The binding site on this DUF1579 domain-containing protein posed a problem of mixed chemistry. Its β-strands presented aliphatic, aromatic and methionine side chains, while the adjoining loops carried several acidic ones. A binder had to cover the nonpolar surface without stripping water from polar groups and leaving them unpaired.

Target sequence: MPNIEPEPADIAGFWVGEIDDSSWCMQLAEDASVRYLSVIPKVNEFGVAVAGEYMNIVANGSYTLEPGGRLTLELTAMGVTNRMPLLLAQVSADKMVYYESQENDRTKFISRRVDSCNGFFEKHQSSGSA

Starting binder, a 118-residue nanobody: QVQLVESGGGLVQPGGSLRLSCVASGFTSGMSIINWFRQAPGKEREFVAGVFWELGSTYYADSVKGRFTVSRDDAKNTVYLQMNSLKPEDTGVYYCKRIKVFIGRTLWGQGTQVTVSS

Co-folded model of the target and the binder:
Amino acid sequence: MPNIEPEPADIAGFWVGEIDDSSWCMQLAEDASVRYLSVIPKVNEFGVAVAGEYMNIVANGSYTLEPGGRLTLELTAMGVTNRMPLLLAQVSADKMVYYESQENDRTKFISRRVDSCNGFFEKHQSSGSA
Amino acid sequence: QVQLVESGGGLVQPGGSLRLSCVASGFTSGMSIINWFRQAPGKEREFVAGVFWELGSTYYADSVKGRFTVSRDDAKNTVYLQMNSLKPEDTGVYYCKRIKVFIGRTLWGQGTQVTVSS
């Protein structure tokens, strides 16, 4: 049975996910702090997408975890704070399944637990990084 | 369902103007990049113009600089592409694309036809 009433200790850790051409690594702490790494496709200043080039984004902030698996991230990157309400559908030892609840979108997002976010950006700049 | 819907295309003579709209339904704006692309028959999609929503930074392909302007309306979740001094080579289907900085899908609209001919 999926755990839809998780506690901070259940979600603490490092979580890697991806969809389309974008990927992320979330570090969630028991004290509700968050570090979020994101890699998205880059468009150069001539407006042409360059194969193999990506934008690396670092955001920091916090989360709140409410009954019903409501996980809201509040993250600041580039001087802009953004609120991301997520709805957790499943949390287990190695997998987190959720929806981004603000977009009225049925896309299922999946993140897998990893040991750290170290080397995450290097994965997209050189082969073989973990 | 989250959608991007383009509108405002049509037939126009060289030198004319059109304003395209890209309306986002089913989501609110966030840390997003909204780009316009166009595709002429038999050619690959090419970048036209875009905006980094939260920062307001805009950028343009060289072929449209000075003629096209991108703008946004936060209240309407809409990005506009104002196209002036249109040329036959601007003909094509125009698409908007959204990339989210954080968790979210990349979205494409279905496109709107722009035809510039005498």
């Amino acid at each position: 049975m999926p755990n839809i009433e998780p506690e901070p200790a259940d979600i603490a850790g490092f979580w890697v996910g991806e969809i389309d051409d974008s990927s992320w690594c979330m570090q969630l702490a028991e004290d509700a702090s968050v570090r979020y790494l994101s890699v998205i496709p880059k468009v150069n200043e001539f407006g042409v997408a360059v194969a193999g080039e990506y934008m690396n984004i670092v955001a920091n902030g916090s989360y709140t975890l409410e009954p019903g698996g409501r996980l809201t991230l509040e993250l600041t990157a580039m001087g802009v704070t953004n609120r991301m309400p997520l709805l957790l559908a499943q949390v287990s030892a190695d997998k987190m399944v959720y929806y981004e609840s603000q977009e009225n979108d049925r896309t299922k997002f999946i993140s897998r637990r990893v040991d750290s976010c170290n080397g995450f950006f290097e994965k997209h700049q050189s082969s073989g990084s973990a | 369902q989250v959608q991007l819907v383009e509108s405002g295309g049509g037939l126009v003579q060289p030198g004319g103007s059109l304003r395209l709209s890209c309306v986002a339904s089913g989501f609110t704006s966030g840390m997003s990049i909204i780009n316009w692309f166009r595709q002429a028959p038999g050619k690959e999609r090419e970048f036209v113009a875009g905006v980094f929503w939260e920062l307001g930074s805009t950028y343009y392909a060289d072929s449209v600089k000075g003629r096209f302007t991108v703008s946004r309306d936060d209240a309407k979740n809409t990005v506009y592409l104002q196209m002036n001094s249109l040329k036959p080579e601007d003909t094509g289907v125009y698409y908007c694309k959204r990339i989210k900085v954080f968790i979210g899908r990349t979205l494409w609209g279905q496109g709107t036809q722009v035809t510039v001919s005498s």

All structures and effects on binding were a model's predictions, presumably reasonable but never measured. Residues were numbered sequentially along each chain, not by an antibody scheme. Each round mutated the best binder so far, the incumbent, and was compared with it.

## Round 1: L55W, V101L, T106Y

In the starting binder, CDR2 Leu55 lay against target Val80. In CDR3, Val101 touched target Ile57 and made a backbone hydrogen bond to target Ser38, while Thr106 made one to target Asp20. The triple mutant was predicted to grip the target far less tightly and was dropped. It could not be placed reliably on the target. Added bulk or altered branching may have spoiled the fit, but no single mutation could be blamed.

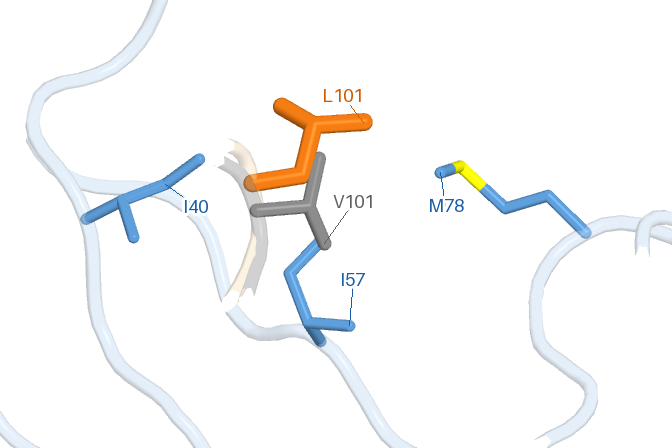
V101L is shown with the old side chain in gray, the new one in orange, and target Ile40, Ile57 and Met78 in blue. Throughout, dashed lines are the polar contacts of just the one model drawn; the text follows the consensus of the predictions, so the two can differ.

## Round 2: E54D, F102Y, I103G

CDR2 Glu54 touched target Val80. CDR3 Phe102 occupied a largely nonpolar patch formed by target Tyr36, Ala59, Leu75, Asn82 and Met84, and its neighbor Ile103 met target Trp24, Tyr36, Tyr98 and Phe109. This variant outperformed the incumbent in predicted binding, and all three mutations were carried forward.

Asp54 gained a hydrogen bond to target Asn82, Tyr102 stayed on the patch, and Gly103 gave up the aromatic contacts but kept a backbone hydrogen bond to target Tyr36. The new polar contact or a more flexible loop may have helped, although their effects were not separated.

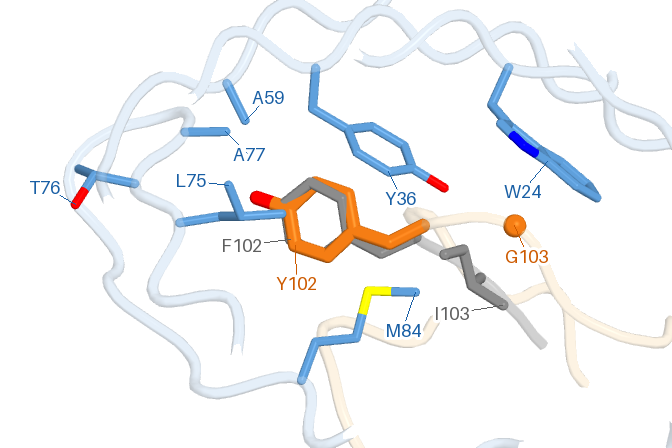
F102Y and I103G are shown with target Trp24, Tyr36, Ala59, Leu75 and Met84.

## Round 3: Y102L

Binder Tyr102 rested on target Tyr36, Ala59, Leu75 and Met84. The Y102L variant was computed to be little different from the incumbent in binding and was not adopted. Leucine reached the same residues, suggesting that the patch needed nonpolar bulk more than an aromatic ring.

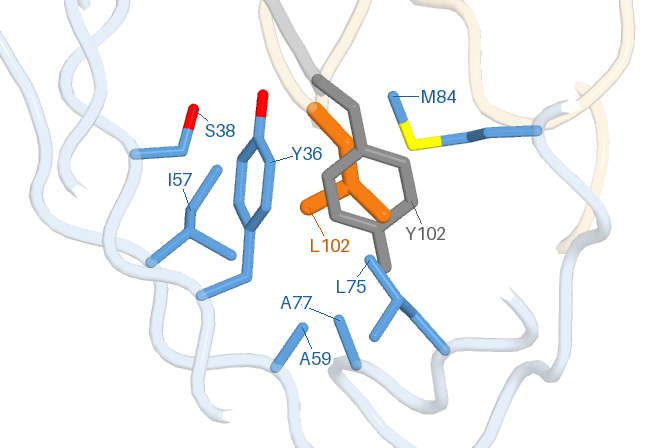
Y102L is shown among target Tyr36, Ala59, Leu75 and Met84.

## Round 4: S29L, M31G, Y102F

In CDR1, Ser29 had no persistent contact and Met31 touched target Val80, while CDR3 Tyr102 covered the nonpolar patch. This form was predicted to grip about as tightly as the incumbent, which was retained.

Leu29 remained unengaged, Gly31 formed a backbone hydrogen bond to target Asn82, and Phe102 extended to target Ile57 and Ala77. Losses elsewhere, including a salt bridge from binder Arg105 to target Asp20, may have offset these gains.

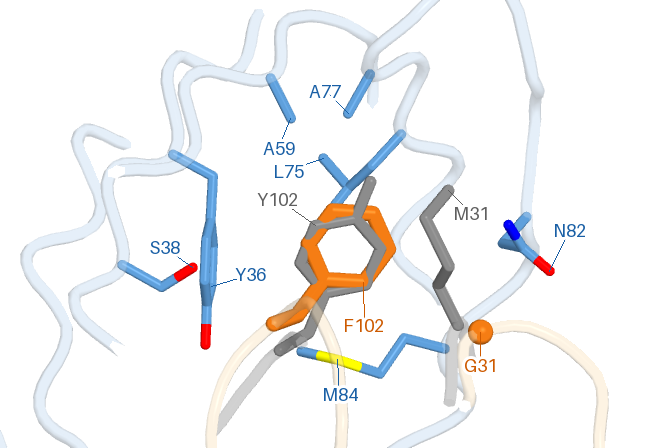
Y102F and M31G are shown with target Tyr36, Leu75, Ala77, Asn82 and Met84.

## Round 5: M31I, T106N

Binder Met31 touched target Val80, and binder Thr106 made a backbone hydrogen bond to target Asp20. The variant's modelled binding fell short of the incumbent's, and it was discarded. Both contacts survived, while Ile31 also reached target Met78 and Asn106 hydrogen-bonded to target Asp21. The contacts therefore did not explain the decline.

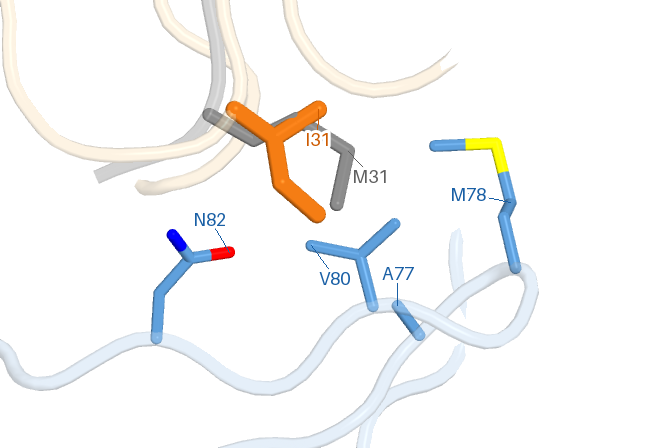
M31I is shown beside target Ala77, Met78, Val80 and Asn82.

## Round 6: S29T, Y102K

Binder Ser29 had no regular partner, whereas Tyr102 sat on the nonpolar patch. The double mutant was predicted to be a far weaker binder and was rejected. Thr29 stayed unengaged, and Lys102 touched target Tyr36 and Met84 but no longer Ala59 or Leu75. Placing a charge on a hydrophobic surface was the likely cost, although Y102K was not tested alone.

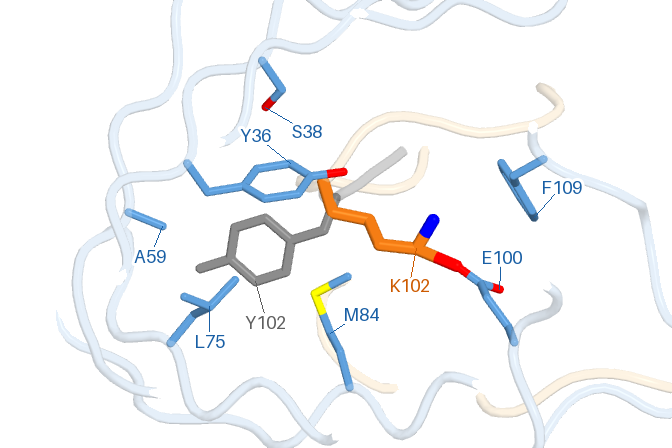
Y102K is shown with target Tyr36, Ala59, Leu75 and Met84.

## Round 7: I33P, N35Y

CDR1 Ile33 and Asn35 only grazed target Ile40 and Val43, respectively. The mutated form was expected to hold the target much less tightly and was dropped. No dependable model of the complex emerged. Proline removes a backbone hydrogen-bond donor and tyrosine adds bulk, so either might have disturbed the nanobody's own structure.

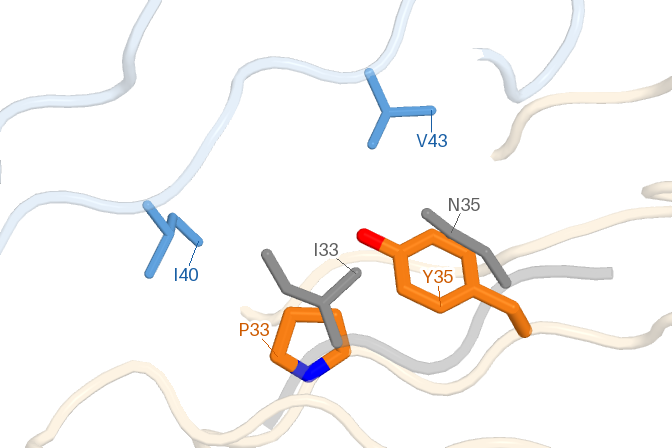
N35Y and I33P are shown near target Ile40 and Val43.

## Round 8: Y59S, G104F

CDR2 Tyr59 lay against target Gly47, and CDR3 Gly104 brushed target Ile19, Ser22 and Phe109. The variant greatly underperformed the incumbent in predicted binding and was discarded. Its position on the target was uncertain. A phenyl ring may not have fitted where glycine had been, but losing the Tyr59 ring could also have mattered.

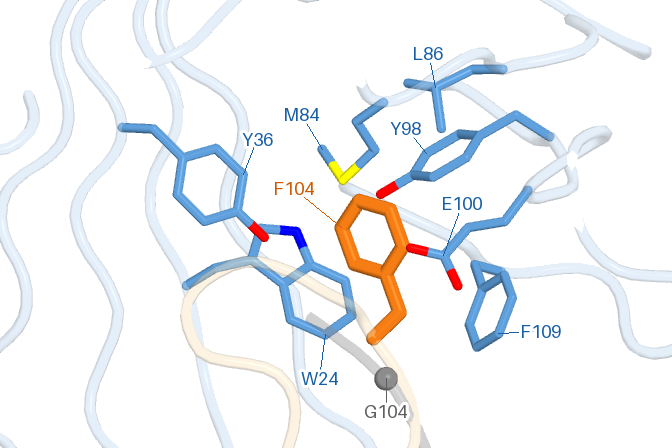
G104F is shown with target Trp24, Tyr36, Tyr98 and Phe109.

## Round 9: S32T, D54E, L55V

CDR1 Ser32 made no lasting contact. In CDR2, Asp54 touched target Val80 and hydrogen-bonded to target Asn82, and Leu55 lay across target Met78 and Val80. The variant was predicted to bind about as well as the incumbent and was not adopted. Thr32 found no partner, and Glu54 and Val55 only skimmed the target, suggesting that close contact at these positions was not essential.

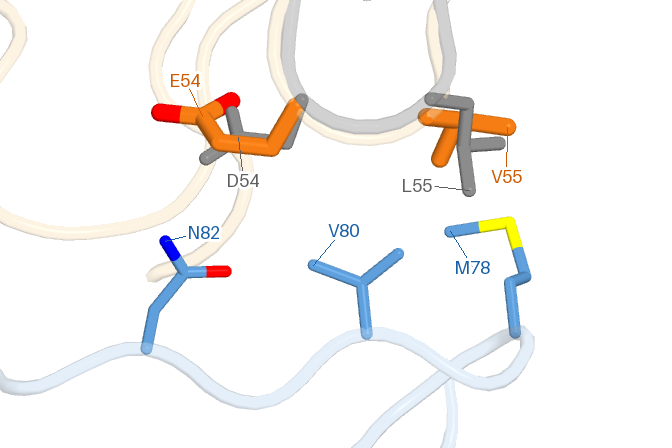
L55V and D54E are shown beside target Met78, Val80 and Asn82.

## Round 10: G30S

CDR1 Gly30 made only glancing contact with target Asn82. The G30S form was predicted to grip the target more tightly and became the incumbent.

Ser30 itself remained peripheral. Elsewhere, binder Phe47, Phe52 and Ile99 gained contacts with target Ala49, Val80 and Pro41, respectively, while other interactions lapsed, including the salt bridge from binder Arg105 to target Asp20. Serine allows fewer backbone conformations than glycine, so it may have acted indirectly by steadying the loop.

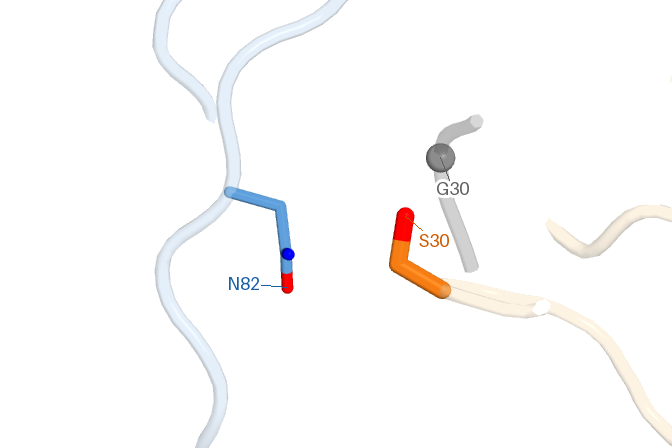
G30S is shown near target Asn82, with the old binder superimposed on the new pose.

## Round 11: G26N, L55G, K97Q

CDR1 Gly26 shared a backbone-to-backbone hydrogen bond with target Asn104, CDR2 Leu55 touched target Val80, and CDR3 Lys97 grazed target Asp21. The variant's computed binding fell far below the incumbent's, and it was rejected.

Asn26 lost the hydrogen bond, Gly55 and Gln97 had no stable contacts, and binder Phe52 came away from target Met78 and Val80. Loosening at both CDR1 and CDR2 plausibly contributed, but the mutations could not be judged individually.

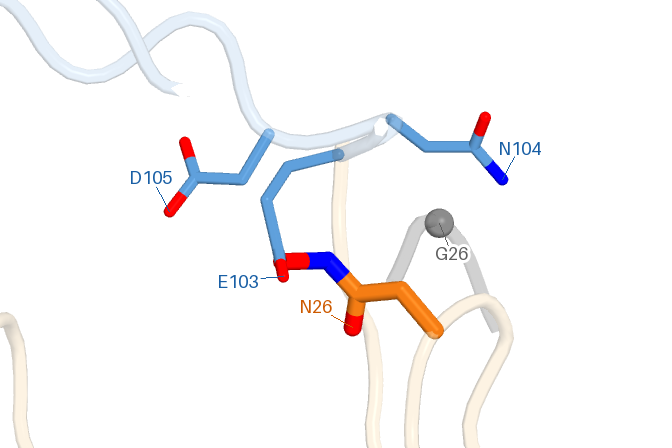
G26N is shown with target Glu103, Asn104 and Asp105, with the old binder superimposed on the new pose.

## Round 12: G26R, R98V

Binder Gly26 was bonded to the backbone of target Asn104, and CDR3 Arg98 formed a salt bridge with target Glu103. The variant was modelled as a much weaker binder and was dropped. Arg26 touched target Gln102 and hydrogen-bonded to the target Asn104 backbone, but Val98 found no partner. The lost salt bridge was a plausible cause, although replacing Gly26 had also accompanied the previous round's decline.

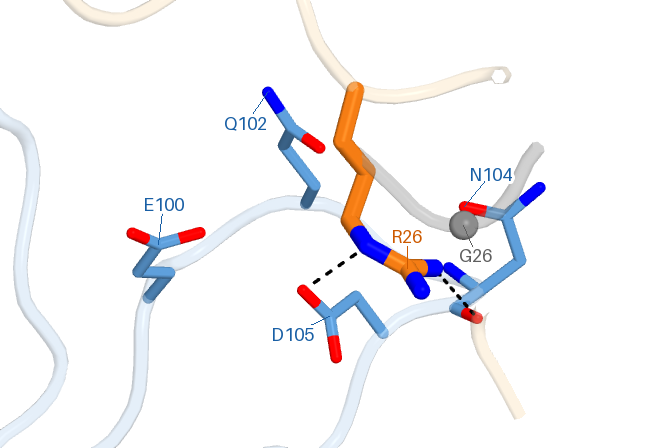
G26R is shown with target Gln102, Asn104 and Asp105, with the old binder overlaid on the new pose.

## Round 13: F52W, V101I

CDR2 Phe52 rested on target Met78 and Val80. CDR3 Val101 touched target Ile57 and Met78 and made a backbone hydrogen bond to target Ser38. This form was predicted to grip more tightly than the incumbent, and both mutations were carried forward.

Trp52 spanned target Met55, Ile57 and Met78, while Ile101 kept the backbone bond and now met target Ile40. The larger side chains may together have covered the hydrophobic strands more completely.

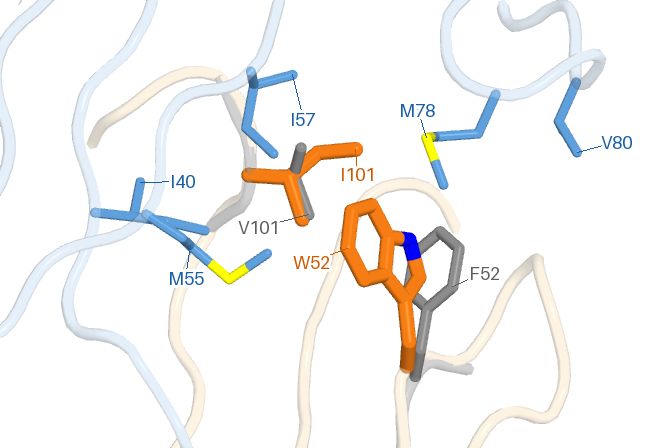
V101I and F52W are shown with target Ile40, Met55, Ile57, Met78 and Val80.

## Round 14: Y102R, G103S

Binder Tyr102 filled the nonpolar patch and made a backbone hydrogen bond to target Tyr36. Its neighbor Gly103 lightly touched target Ser22, Trp24, Ser38, Glu100 and Phe109. The variant trailed the incumbent by a wide margin in predicted binding and was discarded. No reliable binding geometry was obtained. As with lysine, a charge at position 102 was a likely cause, although Ser103 might also have constrained the loop.

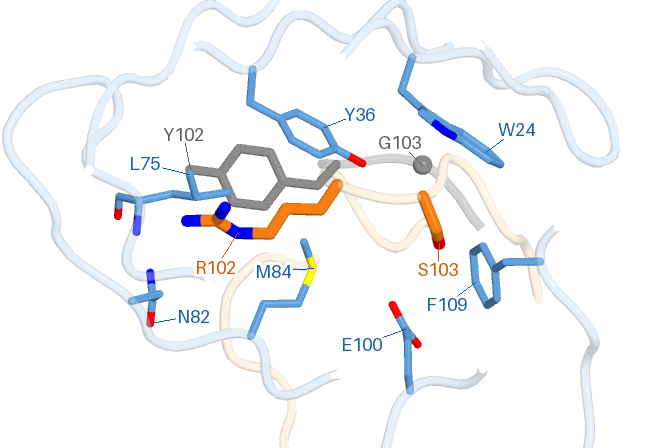
Y102R and G103S are shown with target Trp24, Tyr36, Leu75, Met84 and Phe109, with the variant overlaid on the earlier design's pose.

## Round 15: L55K

CDR2 Leu55 lay against target Met78. The L55K variant was predicted to be a weaker binder than the incumbent and was not kept. Lys55 hydrogen-bonded to the backbone of target Met78, and binder Asp54 lost its bond to target Asn82. The new bond probably did not repay the lost contacts and the cost of bringing a charge near nonpolar side chains.

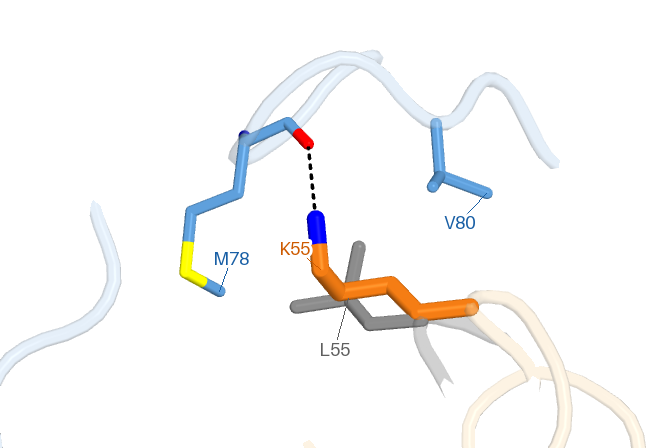
L55K is shown beside target Met78 and Val80.

## Round 16: I101T

CDR3 Ile101 touched target Ile40 and made a backbone hydrogen bond to target Ser38. The I101T form was expected to grip about as tightly as the incumbent, so isoleucine stayed. Thr101 preserved these interactions, suggesting that a smaller β-branched side chain sufficed even with a hydroxyl group.

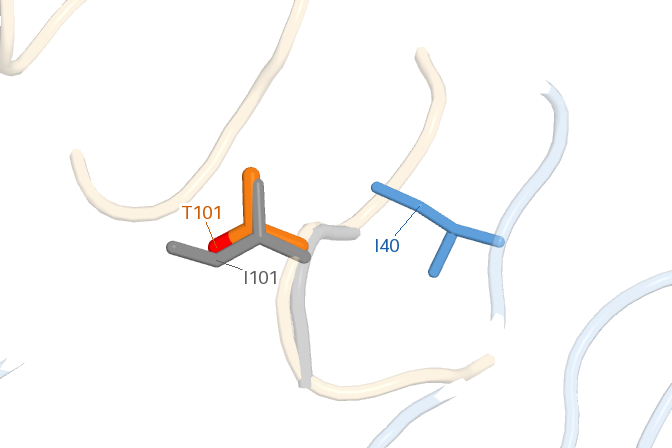
I101T is shown against target Ile40.

## The resulting design

The best design came from round 13 and was predicted to bind far better than the starting nanobody. It carried G30S, F52W, E54D, V101I, F102Y and I103G.

Final sequence: QVQLVESGGGLVQPGGSLRLSCVASGFTSSMSIINWFRQAPGKEREFVAGVWWDLGSTYYADSVKGRFTVSRDDAKNTVYLQMNSLKPEDTGVYYCKRIKIYGGRTLWGQGTQVTVSS

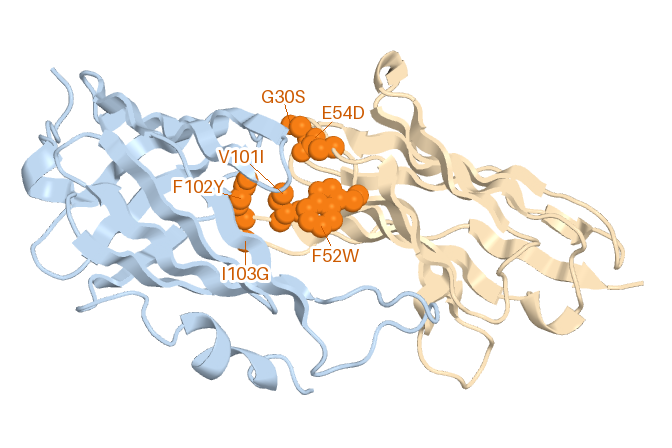
The final complex is shown with the target in pale blue, the binder in pale orange, and side chains that differ from the start as orange spheres.

The predictions favored a binder that covered the target's strands with largely nonpolar side chains and held them through backbone hydrogen bonds. At binder position 102, tyrosine, phenylalanine and leucine all suited the patch around target Tyr36, Leu75 and Met84. Position 101 accepted the β-branched valine, isoleucine and threonine, each bonded through its backbone to target Ser38. In CDR2, the best design placed Trp52 and Leu55 around target Met78 and paired Asp54 with target Asn82. Its positive charges at Arg98 and Lys100 met acidic target Glu103, and in CDR1 serine was preferred to glycine at position 30.

The predictions disfavored lysine at binder position 55 and, on the evidence of combined mutations, a positive charge at 102. Less certainly, because these changes were never isolated, they argued against replacing binder Gly26 or Arg98, enlarging Gly104, or introducing proline at 33 or tyrosine at 35.